# Substitutions in a nanobody against an ACB domain-containing protein

Target, an ACB domain-containing protein from Chrysomelidae: MLFMGVYYQSEQEKKFKTACETARKLSKRTPNNEVIELYSLYKQATVGNINVAKPADEFARKKWEAWHSKRGVTVNKAKEQYVAKVKYLSGVYT

Starting nanobody, numbered sequentially: QVQLQESGGGLVQAGGSLRLSCAASGSTLSFSLMGWYRQAPGKQREFVAISFLGLTLYAGSVKGRFTISRDNAKNTVYLQMNSLEPEDTAVYYCNVDAGLKDYWGQGTQVTVSA

Folding the sequences together gives this model.
């Protein structure tokens, strides 16, 4: 039902925004590779598929490759994965 | 359209400190990732520090000496640089990840004398 679909998307967006605020409080002990993974999910969730050329700079390339690996994951699924990842990280790295 | 303006560079003696600022202006400025890169003469531009939603990453060469911070209300990111070494001499660039497009500042020169 269209009304229920709008309600579901509103709840998912609230969970995603809440997870973004939770991410601001994640432990500084969170490993760099986990931060880059969270970045990749964030980009897939907020922008969608990557559509920029691979950069030459080593760190920018790391970010690019991580986001590129999420190609084909839908925006809604990326938001779900982001929420789950933030919950996991907040539980493991205190 | 986003414009970035760096400030705070200059000449400092080894062991000294500088604080760089990067003010962002333009359209929507609530960015997930803001950061700093630097480029020394004859070298490739290299990563210095990023802030992603409050999480921070540092290049190994600056960890413990540099601190990135941001003031979201002012759309400003800072780089506090302590215990500066001559090897930190470079043009420092602010970078903002704005969805499909990265924005870069014009750069601010930092020169660390022995």
């Amino acid at each position: 039902m269209l009304f229920m679909g709008v309600y579901y998307q509103s709840e998912q967006e609230k969970k995603f925004k809440t997870a973004c605020e939770t991410a601001r409080k994640l432990s500084k002990r969170t490993p760099n590779n986990e931060v880059i993974e969270l970045y990749s999910l964030y980009k897939q969730a907020t922008v969608g598929n990557i559509n920029v050329a691979k950069p030459a700079d080593e760190f920018a390339r790391k970010k690019w490759e991580a986001w590129h690996s999420k190609r084909g994951v839908t925006v809604n699924k990326a938001k779900e994965q982001y929420v789950a990842k933030v919950k996991y990280l907040s539980g493991v790295y205190t | 359209q986003v414009q970035l303006q760096e400030s705070g560079g200059g000449l400092v003696q080894a062991g000294g400190s500088l604080r760089l600022s990067c003010a962002a202006s333009g359209s929507t400025l609530s960015f997930s990732l803001m950061g700093w890169y630097r480029q020394a003469p004859g070298k490739q531009r290299e990563f210095v520090a990023i802030s992603f939603l409050g999480l921070t990453l540092y290049a190994g060469s600056v960890k413990g000496r540099f601190t990135i911070s941001r003031d979201n209300a002012k759309n400003t990111v800072y780089l506090q640089m302590n215990s500066l070494e001559p090897e930190d001499t470079a043009v420092y660039y602010c970078n903002v990840d704005a969805g499909l497009k990265d924005y870069w500042g014009q750069g601010t020169q930092v020169t660390v004398s022995a």

Nothing here is measured: every structure and outcome is a computed prediction.

## Trial 1: valine in place of Leu33, glutamine in place of Leu57

The binder's Leu33 (CDR1) touches target Tyr39, and its Leu57 (CDR2) meets target Asn32, Val35, Ile36 and Phe59. What follows from shortening one and making the other polar?

Result: The design ranks far below its parent, the starting nanobody, and has no reliable pose. Either substitution could be giving up hydrophobic contact.

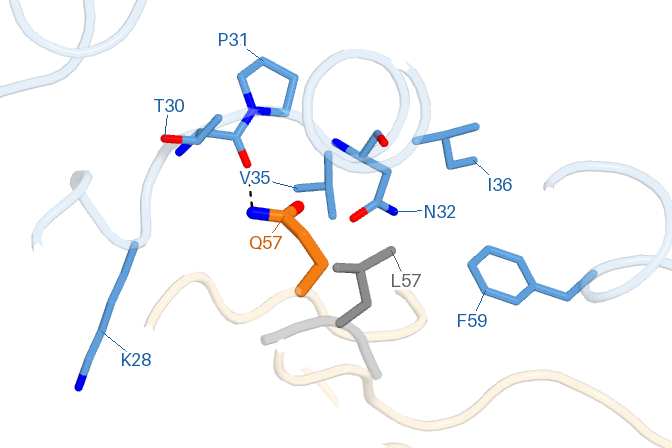
Glutamine in place of Leu57 near target Val35, Ile36 and Phe59, with the old side chain gray, the new orange and target residues blue. Here and below, any dashes link polar atoms that lie close in one sampled model; only those that persist from model to model count as bonds in the text.

## Trial 2: tyrosine in place of Phe52

Phe52, in CDR2, rests against target Leu38, Tyr39 and Tyr42. Does an added hydroxyl matter?

Result: Predicted binding is about unchanged, and the parent stays. The ring keeps target Tyr39 and trades Leu38 and Tyr42 for Val35, apparently an even exchange.

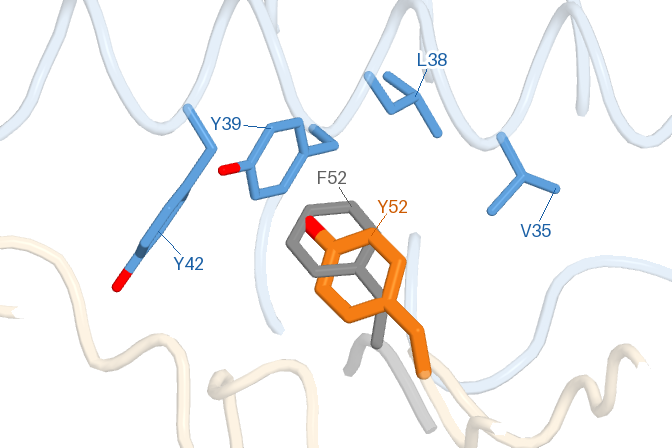
Tyrosine in place of Phe52, with target Val35, Leu38, Tyr39 and Tyr42.

## Trial 3: lysine in place of Leu57, glutamine in place of Gly99

Leu57 covers the target's Val35 and Ile36, while the backbone of Gly99 (CDR3) hydrogen-bonds to target Lys43. How do long polar side chains fare?

Result: The predicted effect is strongly negative, with no dependable pose. Charge on a hydrophobic patch or crowding in CDR3 could be responsible.

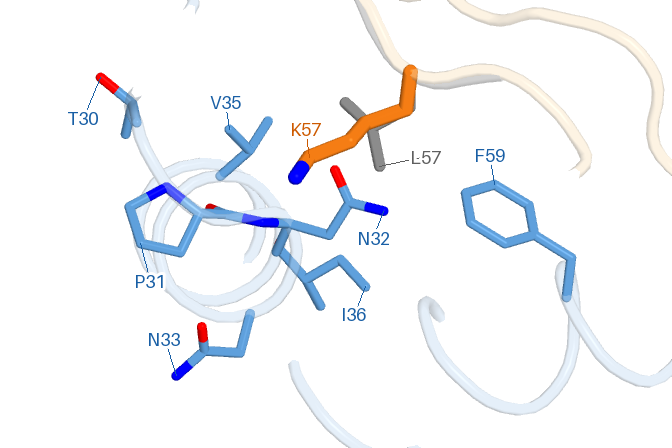
Lysine in place of Leu57, overlaid on the parent's pose near target Val35, Ile36 and Phe59.

## Trial 4: aspartate in place of Phe52

Can a small acid substitute for the ring beside target Leu38, Tyr39 and Tyr42?

Result: Predicted binding is far weaker, and the pose is uncertain. Aspartate probably leaves this hydrophobic site unfilled and is costly to strip of water.

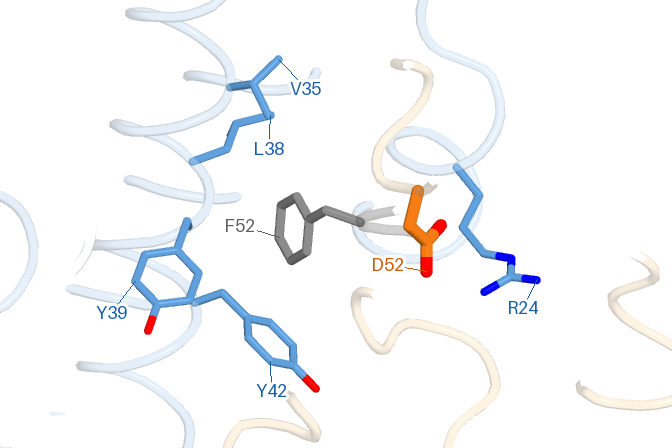
Aspartate in place of Phe52, with target Leu38, Tyr39 and Tyr42.

## Trial 5: tyrosine in place of both Phe52 and Gly54

Phe52 contacts target Leu38, Tyr39 and Tyr42, while Gly54 (CDR2) only grazes target Arg24. What do the tyrosines do together?

Result: The design ranks lower. Tyr54 lies along the target from Arg24 to Lys28 and forms hydrogen bonds to its backbone, but binder Leu55 and Leu57 lose target Leu26 and Val35, respectively. Since Tyr52 alone is neutral, Tyr54 probably disturbs its neighbors.

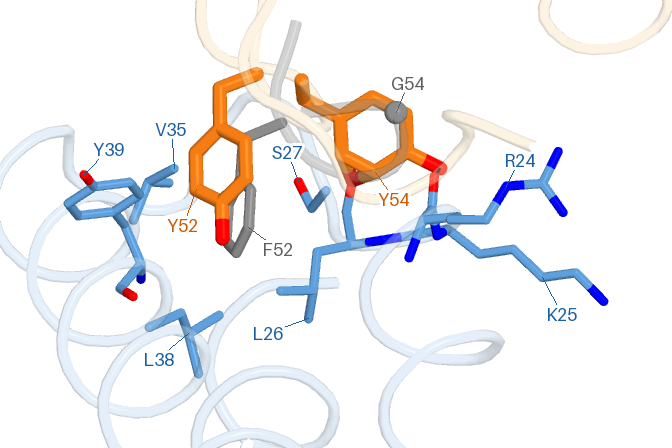
Tyrosines in place of Phe52 and Gly54, with target Arg24, Lys25, Val35 and Tyr39.

## Trial 6: tryptophan in place of Phe52

How does a larger ring suit the site formed by target Leu38, Tyr39 and Tyr42?

Result: The predicted effect is positive, and this design becomes the parent. Trp52 keeps those contacts and adds target Val35, likely filling the site more fully. Binder Phe31 also gains target Arg24, and binder Asp97 a salt bridge to target Lys63.

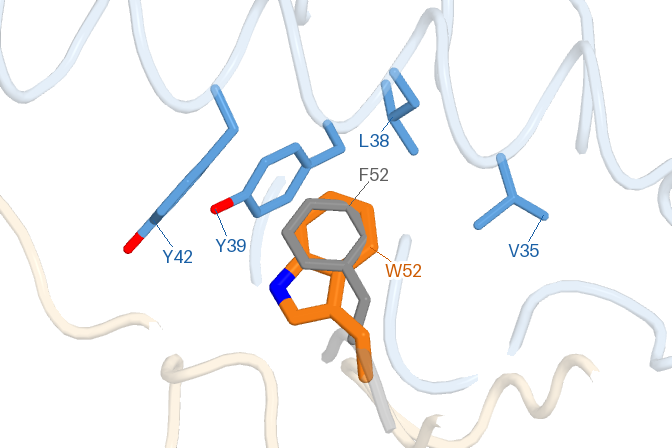
Tryptophan in place of Phe52, with target Val35, Leu38, Tyr39 and Tyr42.

## Trial 7: asparagine in place of Phe31

Phe31, in CDR1, leans on target Cys20 and Arg24. What happens with a small amide there?

Result: This is expected to be a stronger binder and is the new parent. Asn31 and the backbone of binder Ser30 both hydrogen-bond to target Arg24, which seems to prefer polar partners here.

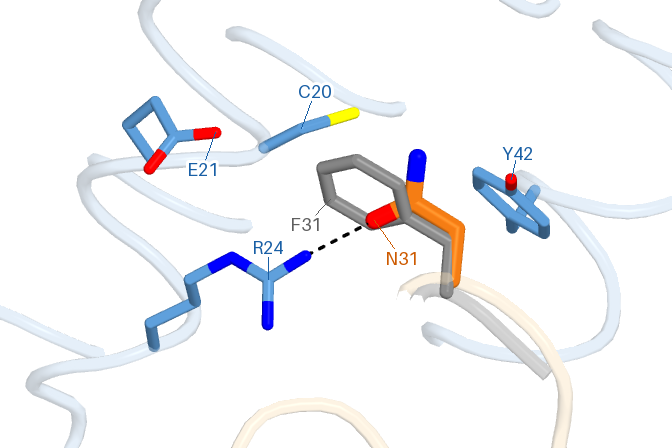
Asparagine in place of Phe31, with target Cys20 and Arg24.

## Trial 8: serine in place of Gly54

Gly54 brushes target Arg24 and Lys28. Does a small polar side chain make a difference?

Result: The ranking hardly moves, so the parent stays. Ser54 hydrogen-bonds to the backbone of target Arg24 and Leu26, but binder Ser30 loses its bond to Arg24, perhaps canceling the gain.

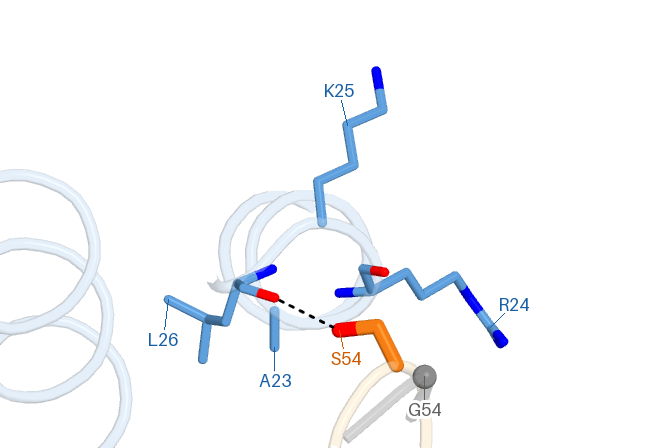
Serine in place of Gly54, with target Arg24 and Leu26.

## Trial 9: glutamate in place of Gly99

Gly99 binds target Lys43 through its backbone. What does a negative charge do here?

Result: Predicted binding is weaker. The backbone bond persists, but no new salt bridge forms, and binder Leu100 leaves target Val47. A side chain may disturb the loop's shape.

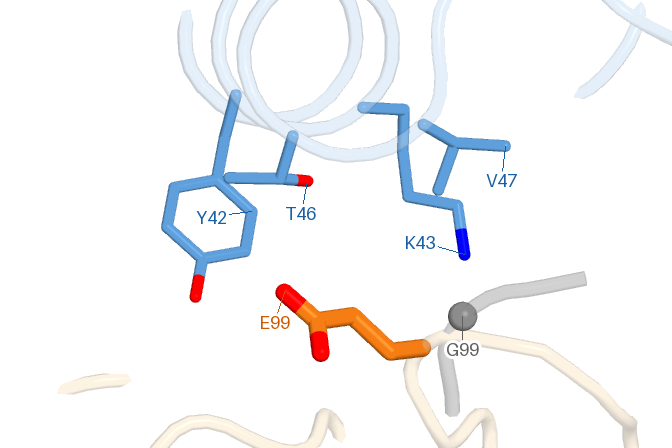
Glutamate in place of Gly99, with target Lys43 and Val47.

## Trial 10: alanine in place of Leu53, serine in place of Gly99

Leu53 (CDR2) sits against target Ala23 and Arg24, and Gly99 hydrogen-bonds to target Lys43. How do small replacements fare?

Result: The design ranks far lower. Both new residues make only faint contact, binder Ala98 takes over the bond to Lys43, and binder Leu100 again loses target Val47. Lost packing and a shifted CDR3 may both contribute.

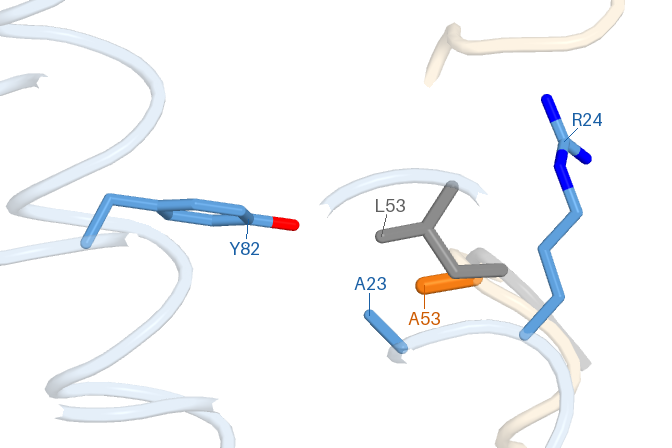
Alanine in place of Leu53, with target Ala23 and Arg24.

## Trial 11: tyrosine in place of Trp52, proline in place of Asp97

Trp52 spans target Val35, Leu38, Tyr39 and Tyr42. Asp97 (CDR3) hydrogen-bonds to target Tyr39 and forms salt bridges with Lys43 and Lys63. What comes of replacing both?

Result: A much weaker binder is expected, with no trustworthy pose. Tyrosine is tolerated in trial 2, so suspicion falls mainly on proline, which removes the charge and constrains the backbone.

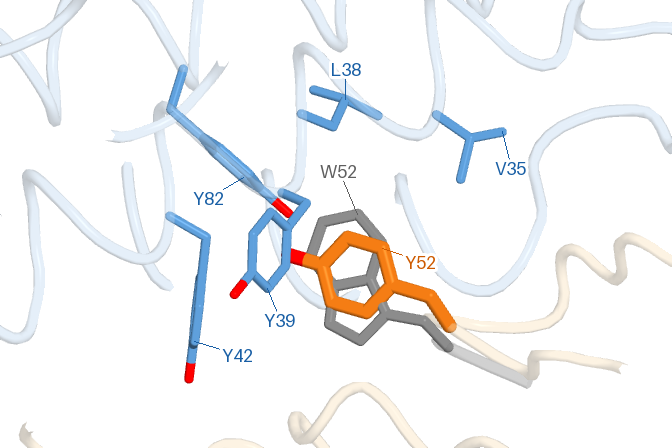
Tyrosine in place of Trp52, with target Val35, Leu38, Tyr39 and Tyr42.

## Trial 12: methionine in place of Leu53, leucine in place of Asp97

Leu53 touches target Ala23 and Arg24, while Asp97 pairs with target Lys43 and Lys63. Can hydrophobic replacements serve?

Result: The predicted effect is strongly negative, and no convincing pose emerges. Losing the salt bridges is a plausible cause, though methionine may contribute.

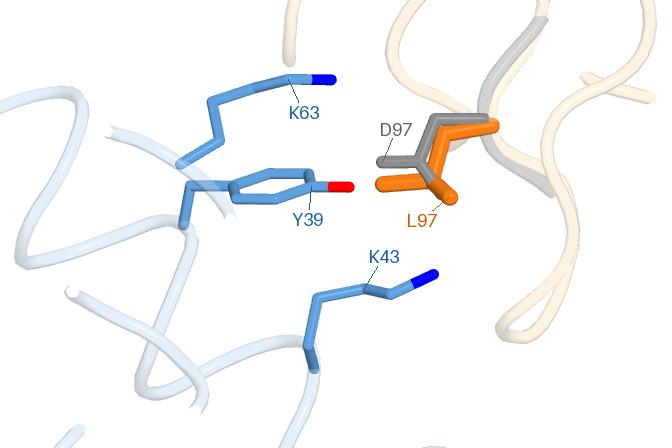
Leucine in place of Asp97, overlaid on the parent's pose near target Tyr39, Lys43 and Lys63.

## Trial 13: glutamate in place of Ser32, phenylalanine in place of Trp52

Ser32 (CDR1) has no consistent target contact, whereas Trp52 meets target Val35, Leu38, Tyr39 and Tyr42. What do an added acid and a smaller ring do?

Result: The design ranks higher and becomes the parent. Glu32 lightly touches target Tyr42 and Lys43, Phe52 gives up Val35, and binder Asn31, Leu55 and Leu100 gain contacts. Glutamate may suit the nearby lysine's charge, but its effect is not isolated.

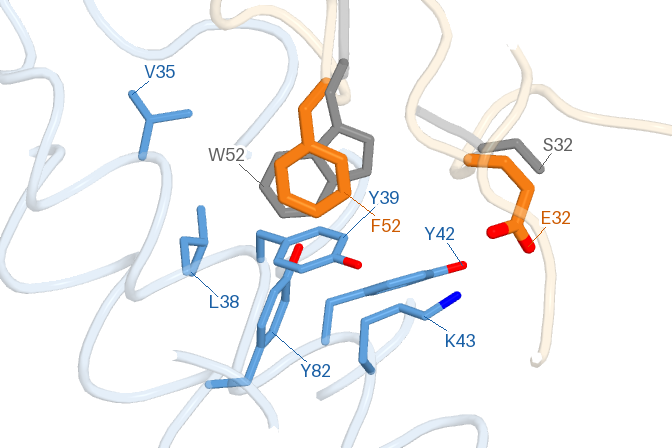
Glutamate in place of Ser32 and phenylalanine in place of Trp52, with target Tyr39, Tyr42 and Lys43.

## Trial 14: lysine in place of Gly54, alanine in place of Leu100

Gly54 now has a backbone hydrogen bond to target Lys28, and Leu100 (CDR3) contacts target Val47, Val52 and Trp67. What follows from lengthening one and trimming the other?

Result: Predicted binding is stronger, and both substitutions enter the parent. Lys54 rests on target Leu26, Ala100 scarcely reaches the target, and binder Ser30 and Asn31 settle against target Arg24. The interface may seat better overall, though neither substitution can be credited alone.

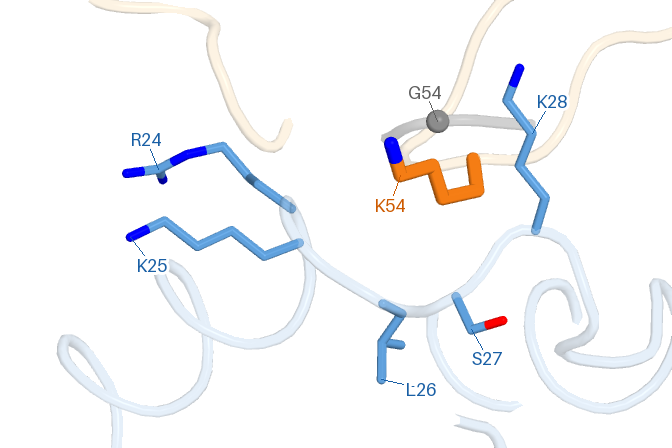
Lysine in place of Gly54 near target Leu26 and Lys28, with the old binder overlaid on the new pose.

## Trial 15: methionine in place of Ile50, leucine in place of Asp97

Ile50 (CDR2) touches target Phe59, and Asp97 engages target Tyr39, Lys43 and Lys63. How does this parent take the pair?

Result: It ranks far lower with them. Met50 has no steady contact. Leu97 reaches target Trp67 and bonds to Lys43 through its backbone, while binder Glu32 gains a salt bridge to that lysine. These apparently cannot offset the lost Asp97 and Ile50 interactions.

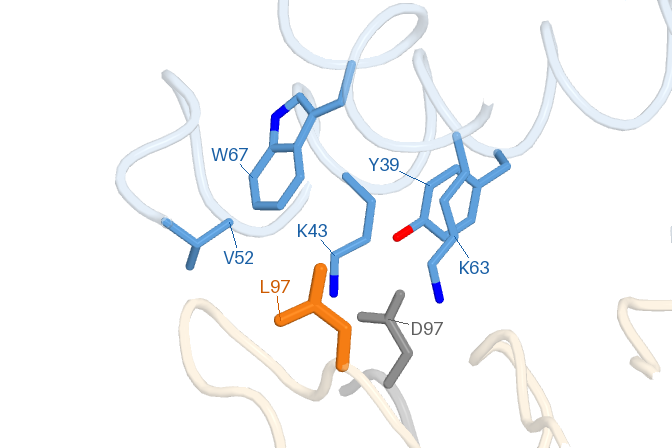
Leucine in place of Asp97, with target Tyr39, Lys43, Lys63 and Trp67.

## Trial 16: tyrosine in place of Lys54

Lys54 lies against target Leu26. How does a ring compare?

Result: Predicted binding is much weaker. Tyr54 meets target Arg24 instead, while binder Asn31 loses its packing against target Cys20 and Arg24, and binder Glu32 against Tyr42. As in trial 5, the rigid ring seems to displace other contacts.

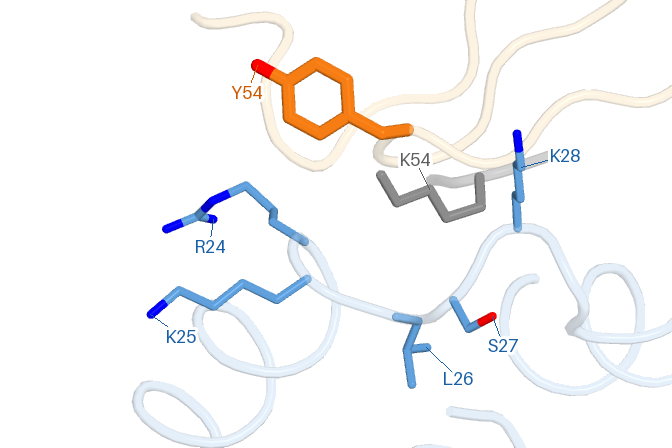
Tyrosine in place of Lys54, with target Arg24 and Leu26.

## Trial 17: threonine in place of Phe52

Phe52 now contacts target Val35, Leu38 and Tyr39. Is a small branched residue enough?

Result: The predicted effect is strongly negative, leaving the pose unresolved. Like aspartate, threonine is probably too small and polar for this site.

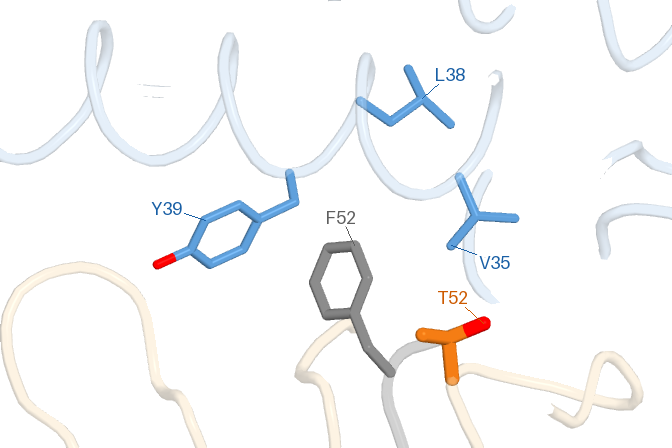
Threonine in place of Phe52, with target Val35, Leu38 and Tyr39.

## What the target asks of a binder

The best design comes from trial 14 and ranks far above the start, with a confidently predicted interface. It carries Asn31, Glu32, Lys54 and Ala100, with phenylalanine restored at position 52.

Final sequence: QVQLQESGGGLVQAGGSLRLSCAASGSTLSNELMGWYRQAPGKQREFVAISFLKLTLYAGSVKGRFTISRDNAKNTVYLQMNSLEPEDTAVYYCNVDAGAKDYWGQGTQVTVSA

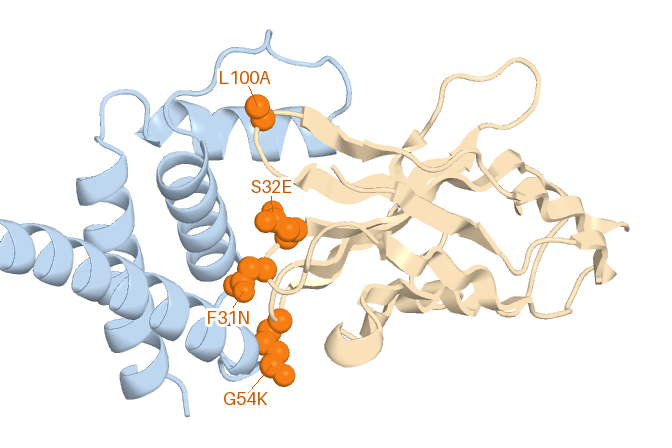
The final complex, with the target pale blue, the binder pale orange and side chains that differ from the start as orange spheres.

The predictions favor an aromatic residue at binder position 52, against target Val35, Leu38 and Tyr39. Around it, binder Leu33, Phe47, Ile50 and Leu57 cover target Phe59, and Leu53 and Leu55 reach target Val35, although none of these is tested alone.

Polar partners are favored elsewhere: binder Asn31 for target Arg24, and binder Asp97 for target Tyr39, Lys43 and Lys63. Every design lacking Asp97 ranks far lower, though each carries another substitution. Binder Glu32, which finally hydrogen-bonds to target Tyr42, is supported only as part of a pair, as are Lys54 and Ala100.

The predictions argue against small polar residues at binder position 52, tyrosine at 54 and replacing Gly99, and less certainly against polar residues at 57. Extra contacts appear to help only when the rest of the interface stays well seated.